The starting design is an 82-residue minibinder that lays two helices against a DUF3764 domain-containing protein from Rhodospirillales. The structures here are generated by models, and every effect on binding is predicted from those interfaces, not measured.

Target sequence: MSLTAIITFEISNTYEEWEPGFYAAQPTARKAGIYDLAHGYDPENPNKCMVVVQAPSVEALQEFFNKNVEAVAASGHIIESTLISFYNV

Starting design: SSVERTALVLLMSSNPSERRPALRALRHQVETGEINELEALRRFRRMARFVAERVRDHPRARRAAERALRAIEEAIRRREAQ

The two are predicted to dock like this:
Amino acid sequence: MSLTAIITFEISNTYEEWEPGFYAAQPTARKAGIYDLAHGYDPENPNKCMVVVQAPSVEALQEFFNKNVEAVAASGHIIESTLISFYNV
Amino acid sequence: SSVERTALVLLMSSNPSERRPALRALRHQVETGEINELEALRRFRRMARFVAERVRDHPRARRAAERALRAIEEAIRRREAQ
């Protein structure tokens, strides 16, 4: 079974500065079974970003964030701005 | 940081027994000024509202969320008055 997570958050930098860090994290995410389906920003509020991922479980996504929170924050992702919604697929 | 870790627990945990201590930690971080920037307070308000909805059927966690929200809203009011 797998799920889709829709993750919204704000960034402290620009999308162009944030996106390379997101790409750099993808090999680590893929090892955890987490796959990028889409990512982007709100054209009216470019500091507001969205990522859609496929994950094997909520627990796998939790573990990924727990292990990588410093790197995620360093990319510009403002952790306390994050909201996640999970969908079975 | 401890603030970021608190945020992760609030965001990711499905367990009210983990959420309640995190909501108490959030309240404490706001009351002590560890979280004191207006935009951070507004972000935590949104997160706390999100969590309050998810724990509404768990009275102890719901009360912890409500207390955290009151502390956050008071801190926002003080900062907006400056």

On the binder's first helix, Leu8, Leu11 and Met12 cover a largely hydrophobic patch that includes the target's Leu61, Phe65, Val69, Ile79, Leu83 and Ile84, while Glu4 and Ala7 rest against target Ile79 and Glu80. On the third helix, Arg43 and Arg46 form salt bridges with target Glu10, Arg43, Phe44 and Met47 gather around target Glu80, and Phe50 meets target Leu83.

All substitutions are in the binder. Each candidate is made from, and compared with, the best design so far, called the parent.

Q: What does E4I+L11N+F44M do to the starting design?

A: It is predicted to impair binding. In the parent, Glu4 touches target Ile79, Leu11 lies across Thr82, Leu83 and Ile84, and Phe44 meets Glu80. The candidate cannot be placed reliably, and any of the three substitutions could be responsible.

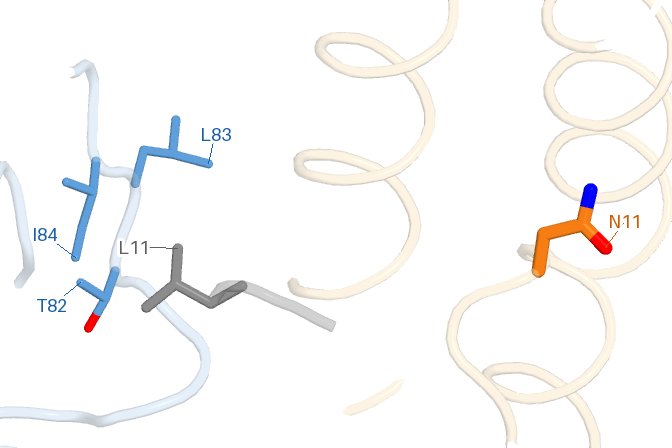
L11N laid onto the parent's pose near Thr82, Leu83 and Ile84, with the old side chain gray, the new one orange and target residues blue. Here and below, any dashes link polar atoms that lie close in one sampled model; the description keeps to bonds found in a majority of the models.

Q: What about F44H alone?

A: Binding is predicted to improve, and this becomes the parent. His44 sits against target Glu80 as phenylalanine did, but a polar ring is plausibly a better neighbor for a carboxylate. Elsewhere, binder Arg43 switches its salt bridge from Glu10 to Glu80, Arg5 reaches Val69, and Leu11 moves from Leu83 and Ile84 toward Ile79.

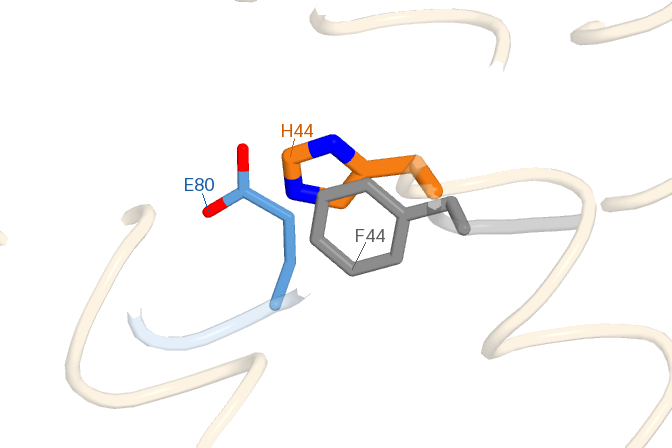
F44H beside target Glu80.

Q: How does R5L+A7L+H44F fare?

A: The combination is predicted to impair binding severely. Binder Arg5 hydrogen bonds to the backbone of target Asn66, touches Val69 and pairs with Glu70, and leucine can supply neither polar interaction. Ala7 also grows beside Glu80, and His44 is lost there. No dependable pose emerges, so the effects cannot be separated.

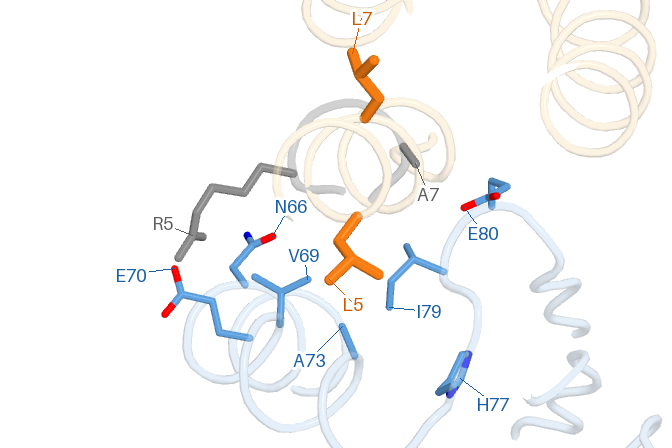
R5L and A7L laid onto the parent's pose near target Asn66, Val69, Glu70 and Glu80.

Q: What happens with H44E?

A: A large impairment of binding is predicted, with no settled pose. His44 leans on target Glu80, so a glutamate here would probably bring two negative charges together.

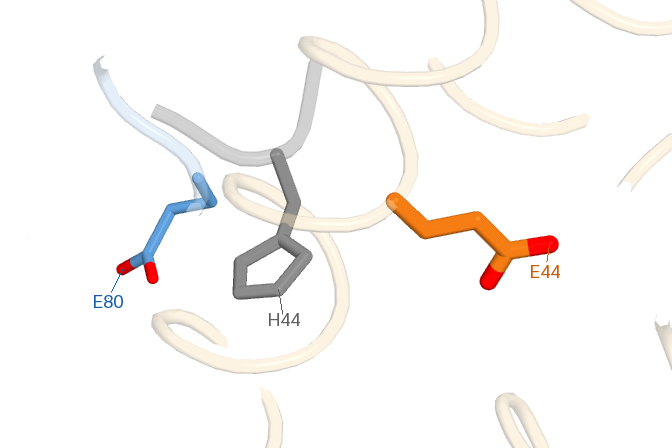
H44E laid onto the parent's pose beside target Glu80.

Q: And with R43E?

A: This is predicted to impair binding greatly. Binder Arg43 lies along target Ile78 and Glu80 and forms a salt bridge with the latter. Reversing its charge likely turns attraction into repulsion, and the candidate finds no reliable placement.

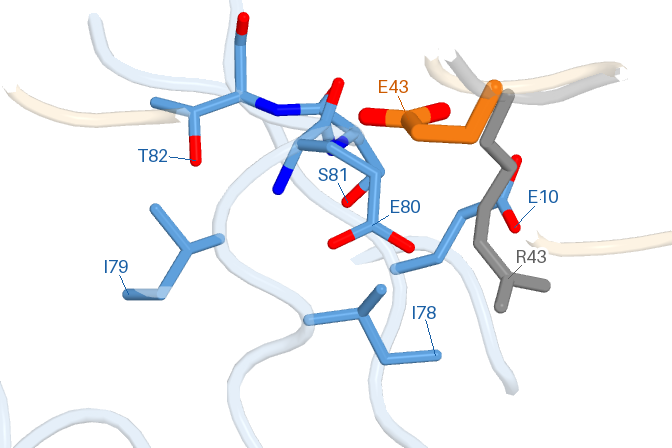
R43E laid onto the parent's pose near target Glu10, Ile78 and Glu80.

Q: What does H44G do?

A: Predicted binding is badly impaired, and the pose becomes uncertain. Glycine adds no charge, but it removes the ring that touches target Glu80 and tends to weaken a helix. Avoiding repulsion is apparently not enough at this position.

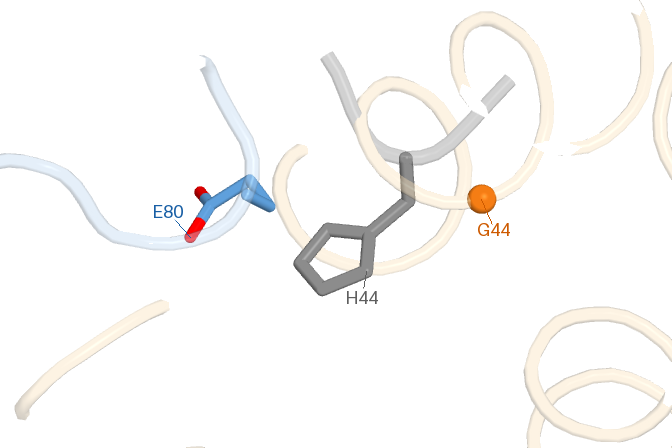
H44G laid onto the parent's pose beside target Glu80.

Q: What does L11N do by itself?

A: It is predicted to impair binding sharply. Leu11 now rests on target Ile79, Glu80 and Thr82, and with asparagine no trustworthy complex forms. A short polar amide is probably a poor replacement for that hydrophobic surface.

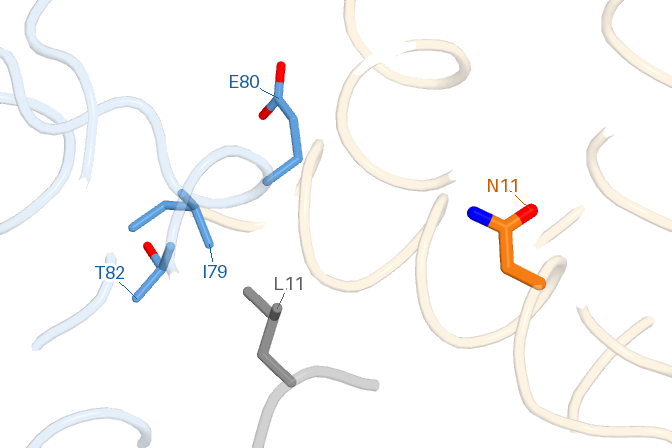
L11N laid onto the parent's pose near target Ile79, Glu80 and Thr82.

Q: How about R5A?

A: The prediction is a major impairment of binding, without a clear pose. Alanine is too short and nonpolar to keep the arginine's hydrogen bond to target Asn66 or its salt bridge with Glu70. Since this substitution stands alone, it suggests that Arg5 helps anchor the first helix.

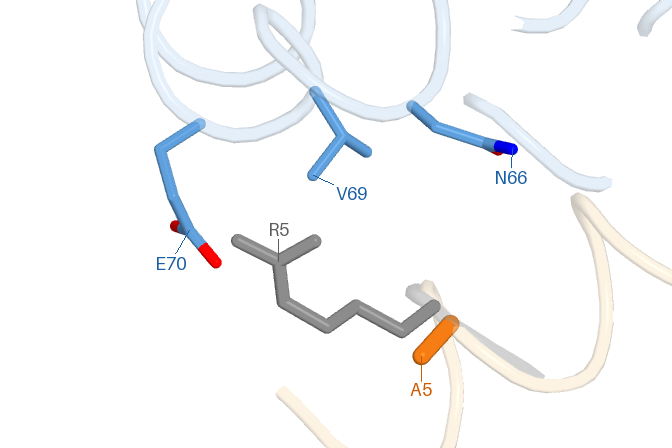
R5A near target Asn66, Val69 and Glu70.

Q: What follows from L38V?

A: Predicted binding is essentially unchanged, and the parent stays. Position 38 is on the third helix, but neither leucine nor valine makes lasting contact with the target.

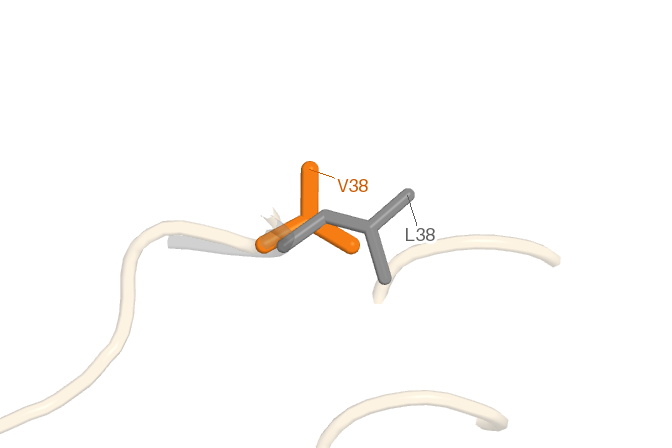
L38V, with no target residue close enough to be drawn.

Q: What is the effect of L11K?

A: Lysine is predicted to impair binding heavily, leaving no reliable pose. Although target Glu80 is nearby, Leu11 also covers Ile79 and Thr82. The cost of putting a charge into that contact presumably outweighs any attraction to the glutamate.

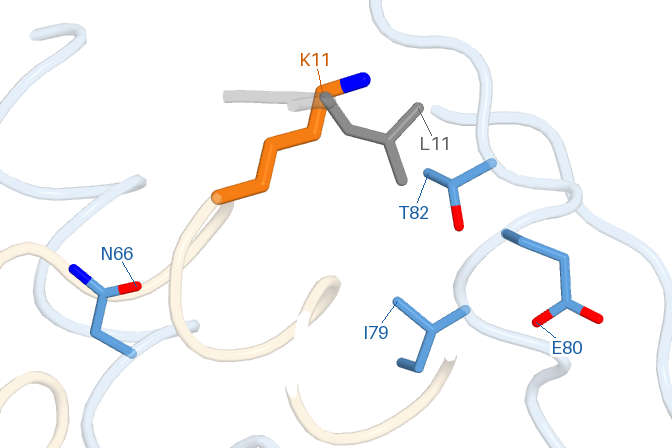
L11K laid onto the parent's pose near target Ile79, Glu80 and Thr82.

Q: Where does F50I lead?

A: It is predicted to impair binding greatly, and the binder's placement becomes doubtful. Phe50 only grazes target Leu83 in this parent, so the contacts do not explain so large an effect. The ring may help support the binder's own fold.

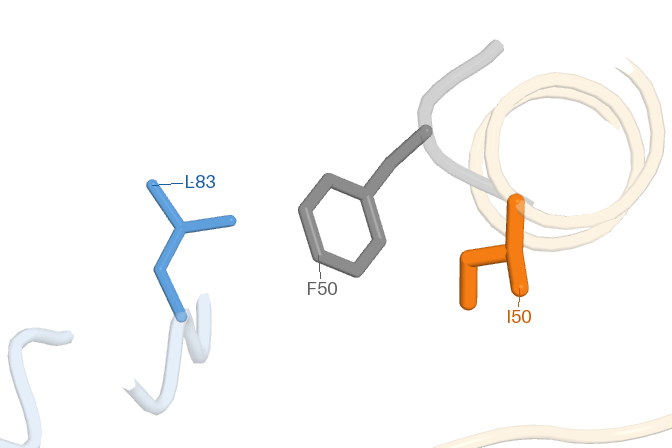
F50I laid onto the parent's pose beside target Leu83.

Q: What about R5Q+A7L+L11W?

A: Together they are predicted to impair binding severely. Glutamine gives up the charge that pairs Arg5 with target Glu70, while leucine and tryptophan add bulk where Ala7 and Leu11 meet Glu80. Crowding is plausible, but without a dependable pose no single cause stands out.

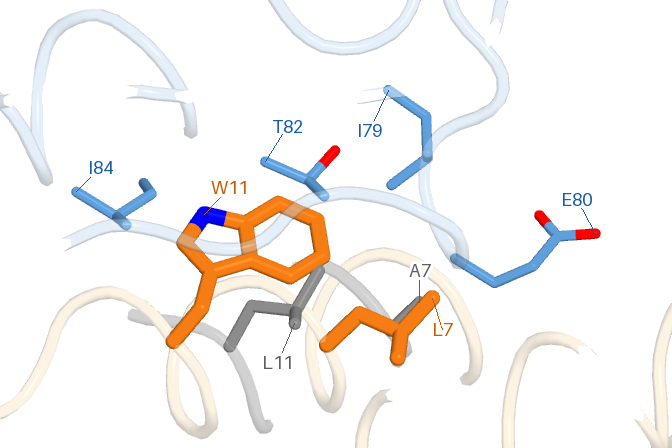
L11W and A7L near target Ile79, Glu80, Thr82 and Ile84.

Q: What does L8W do?

A: It is predicted to improve binding and is carried forward. Leu8 touches target Phe65, Asn66 and Val69, whereas Trp8 spans Phe65 and Ile79, where its broad ring may cover the hydrophobic surface well. Binder Glu4 also reaches Ala73, though Leu11 loses Thr82 and Met12 loses Phe65.

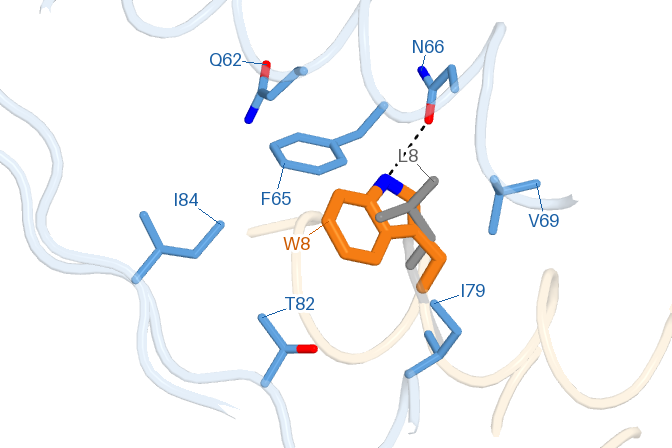
L8W among target Phe65, Asn66, Val69 and Ile79.

Q: How does R5E+L11N+R46W fare on this parent?

A: A steep impairment of binding is predicted, with no convincing pose. Position 5 turns negative beside target Glu70, position 11 turns polar beside Ile79, and position 46 gives up its salt bridge with Glu10. L11N was already costly alone, so this says little about R46W itself.

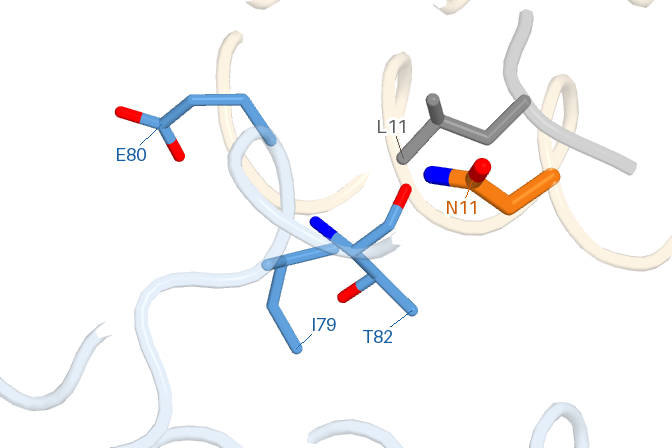
L11N near target Ile79, Glu80 and Thr82.

Q: What comes of E4D+W8L+A40S?

A: This set is predicted to improve binding and becomes the parent. Leu8 returns to target Phe65, Asn66 and Val69, and binder Met12 regains Phe65. Asp4 keeps Ile79 but loses Ala73 and sits near the like charge of Glu80, while Ser40 only brushes Glu80, as alanine did. These contacts offer no clear explanation, and no substitution can take the credit alone. Tryptophan at position 8 is evidently dispensable in this setting.

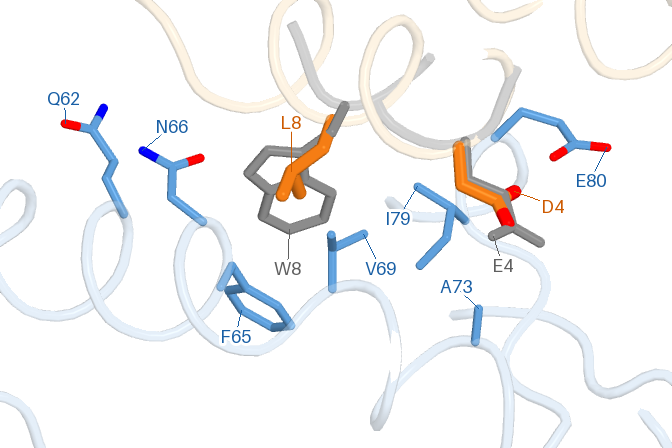
W8L and E4D near target Phe65, Asn66, Val69, Ile79 and Glu80.

Q: What does R43E do in this background?

A: Once more it is predicted to impair binding greatly, and the pose is unresolved. Arg43 still touches target Ile78 and pairs with Glu80. The same result in two parents strengthens the inference that this acidic spot favors a positive partner.

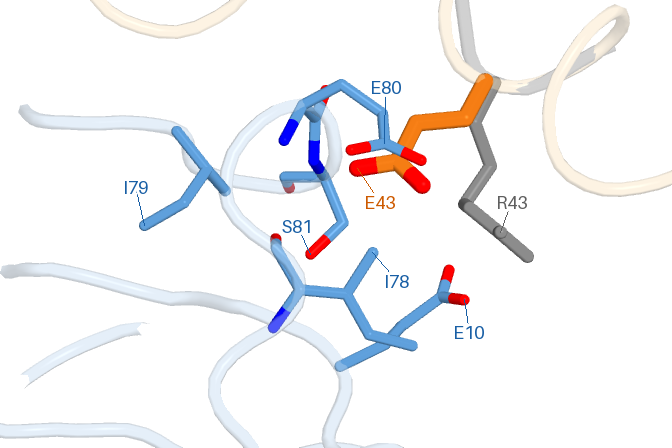
R43E laid onto the parent's pose near target Glu10, Ile78 and Glu80.

Q: And S1R+D4Y+L11N?

A: Binding is predicted to be impaired, although a pose survives. Ser1 has a backbone hydrogen bond to target Glu70, which Arg1 merely skims. Tyr4 extends the aspartate's Ile79 contact to Val69 and Ala73, and Asn11 leaves Ile79 and Glu80 to hydrogen bond with the backbone of Thr82.

Binder Arg43 moves its salt bridge to Glu10, and Ala7 and Met47 lose Glu80. This loosening around Glu80 may outweigh the new contacts, but it cannot be assigned to one substitution.

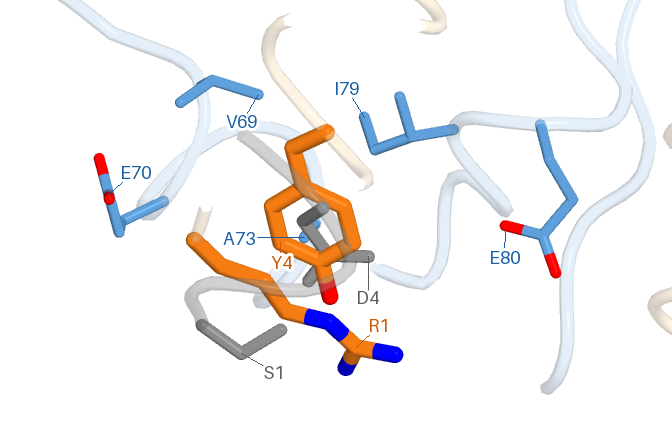
D4Y and S1R near target Val69, Glu70, Ala73 and Ile79.

Q: What does A7K do?

A: It is predicted to impair binding markedly. Lys7 touches target Glu80, as alanine did, without forming a salt bridge. Binder Arg43 picks up Glu10 and Ser81 and Arg46 reaches Leu83, but Asp4 loses Ile79 and Leu8 loses Val69. The longer side chain seems to nudge the first helix off its hydrophobic footing.

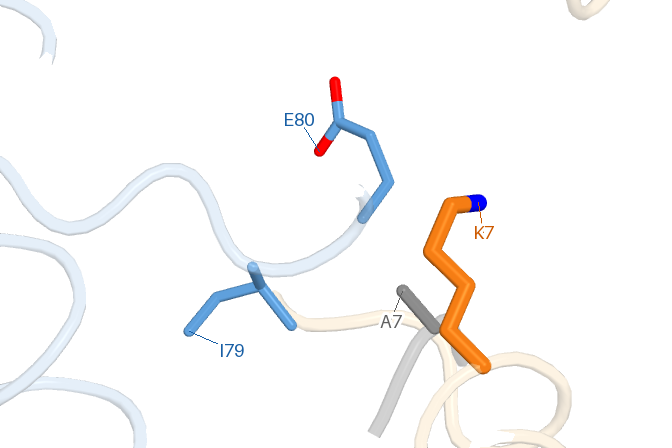
A7K near target Ile79 and Glu80.

Q: What is the effect of L11I?

A: Isoleucine is predicted to improve binding, and it is kept. It holds the leucine's contacts with target Ile79 and Glu80 and adds Thr82. With the same size and hydrophobic character, it probably gains by branching closer to the backbone and fitting this surface better.

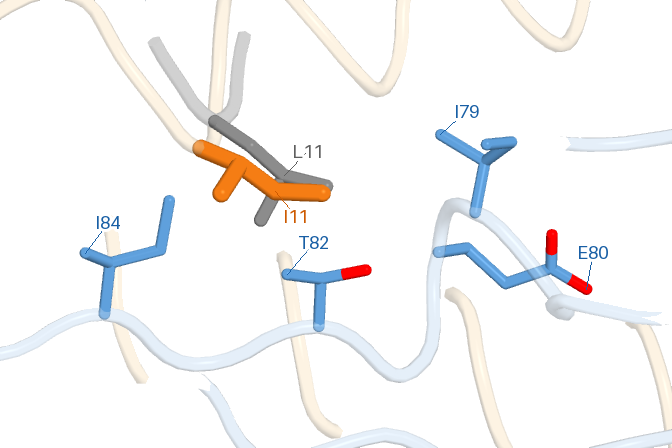
L11I near target Ile79, Glu80, Thr82 and Ile84.

That candidate is the best design overall. It carries E4D+L11I+A40S+F44H, has a confidently modelled interface, and is predicted to bind far better than the starting design.

Final design: SSVDRTALVLIMSSNPSERRPALRALRHQVETGEINELESLRRHRRMARFVAERVRDHPRARRAAERALRAIEEAIRRREAQ

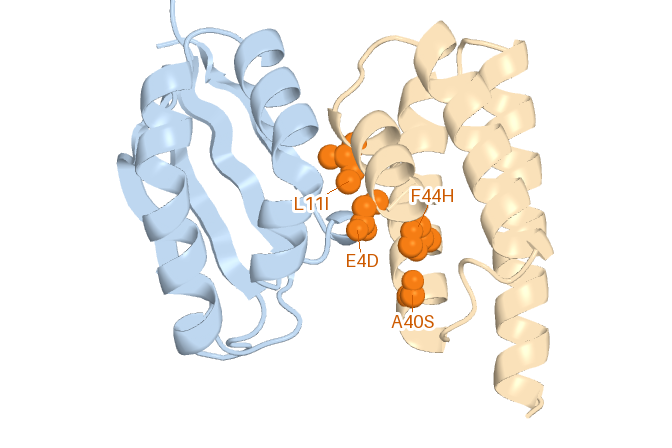
The final complex, with the target pale blue, the binder pale orange and side chains that differ from the start as orange spheres.

For this target, the predictions favor a hydrophobic center with polar partners for the surrounding glutamates. Binder positions 8, 11 and 12 supply the center: leucine or tryptophan at 8 against target Phe65, isoleucine at 11 against Ile79 and Thr82, and methionine at 12, never varied, against Leu61, Phe65 and Ile84.

Around target Glu80, they favor binder Arg43 for its salt bridge, His44 as a polar ring and a small Ala7, with Met47 alongside. Binder Arg5 holds the target's Asn66 backbone and Val69 near Glu70, Arg46 pairs with target Glu10, and Phe50 is worth keeping beside target Leu83.

The predictions argue against glutamate at 43 or 44, glycine at 44, alanine at 5, lysine at 7, asparagine or lysine at 11, and isoleucine at 50. Negative charge is not excluded everywhere, since binder Asp4 remains near target Glu70 and Glu80, but it is disfavored where the third helix meets Glu80.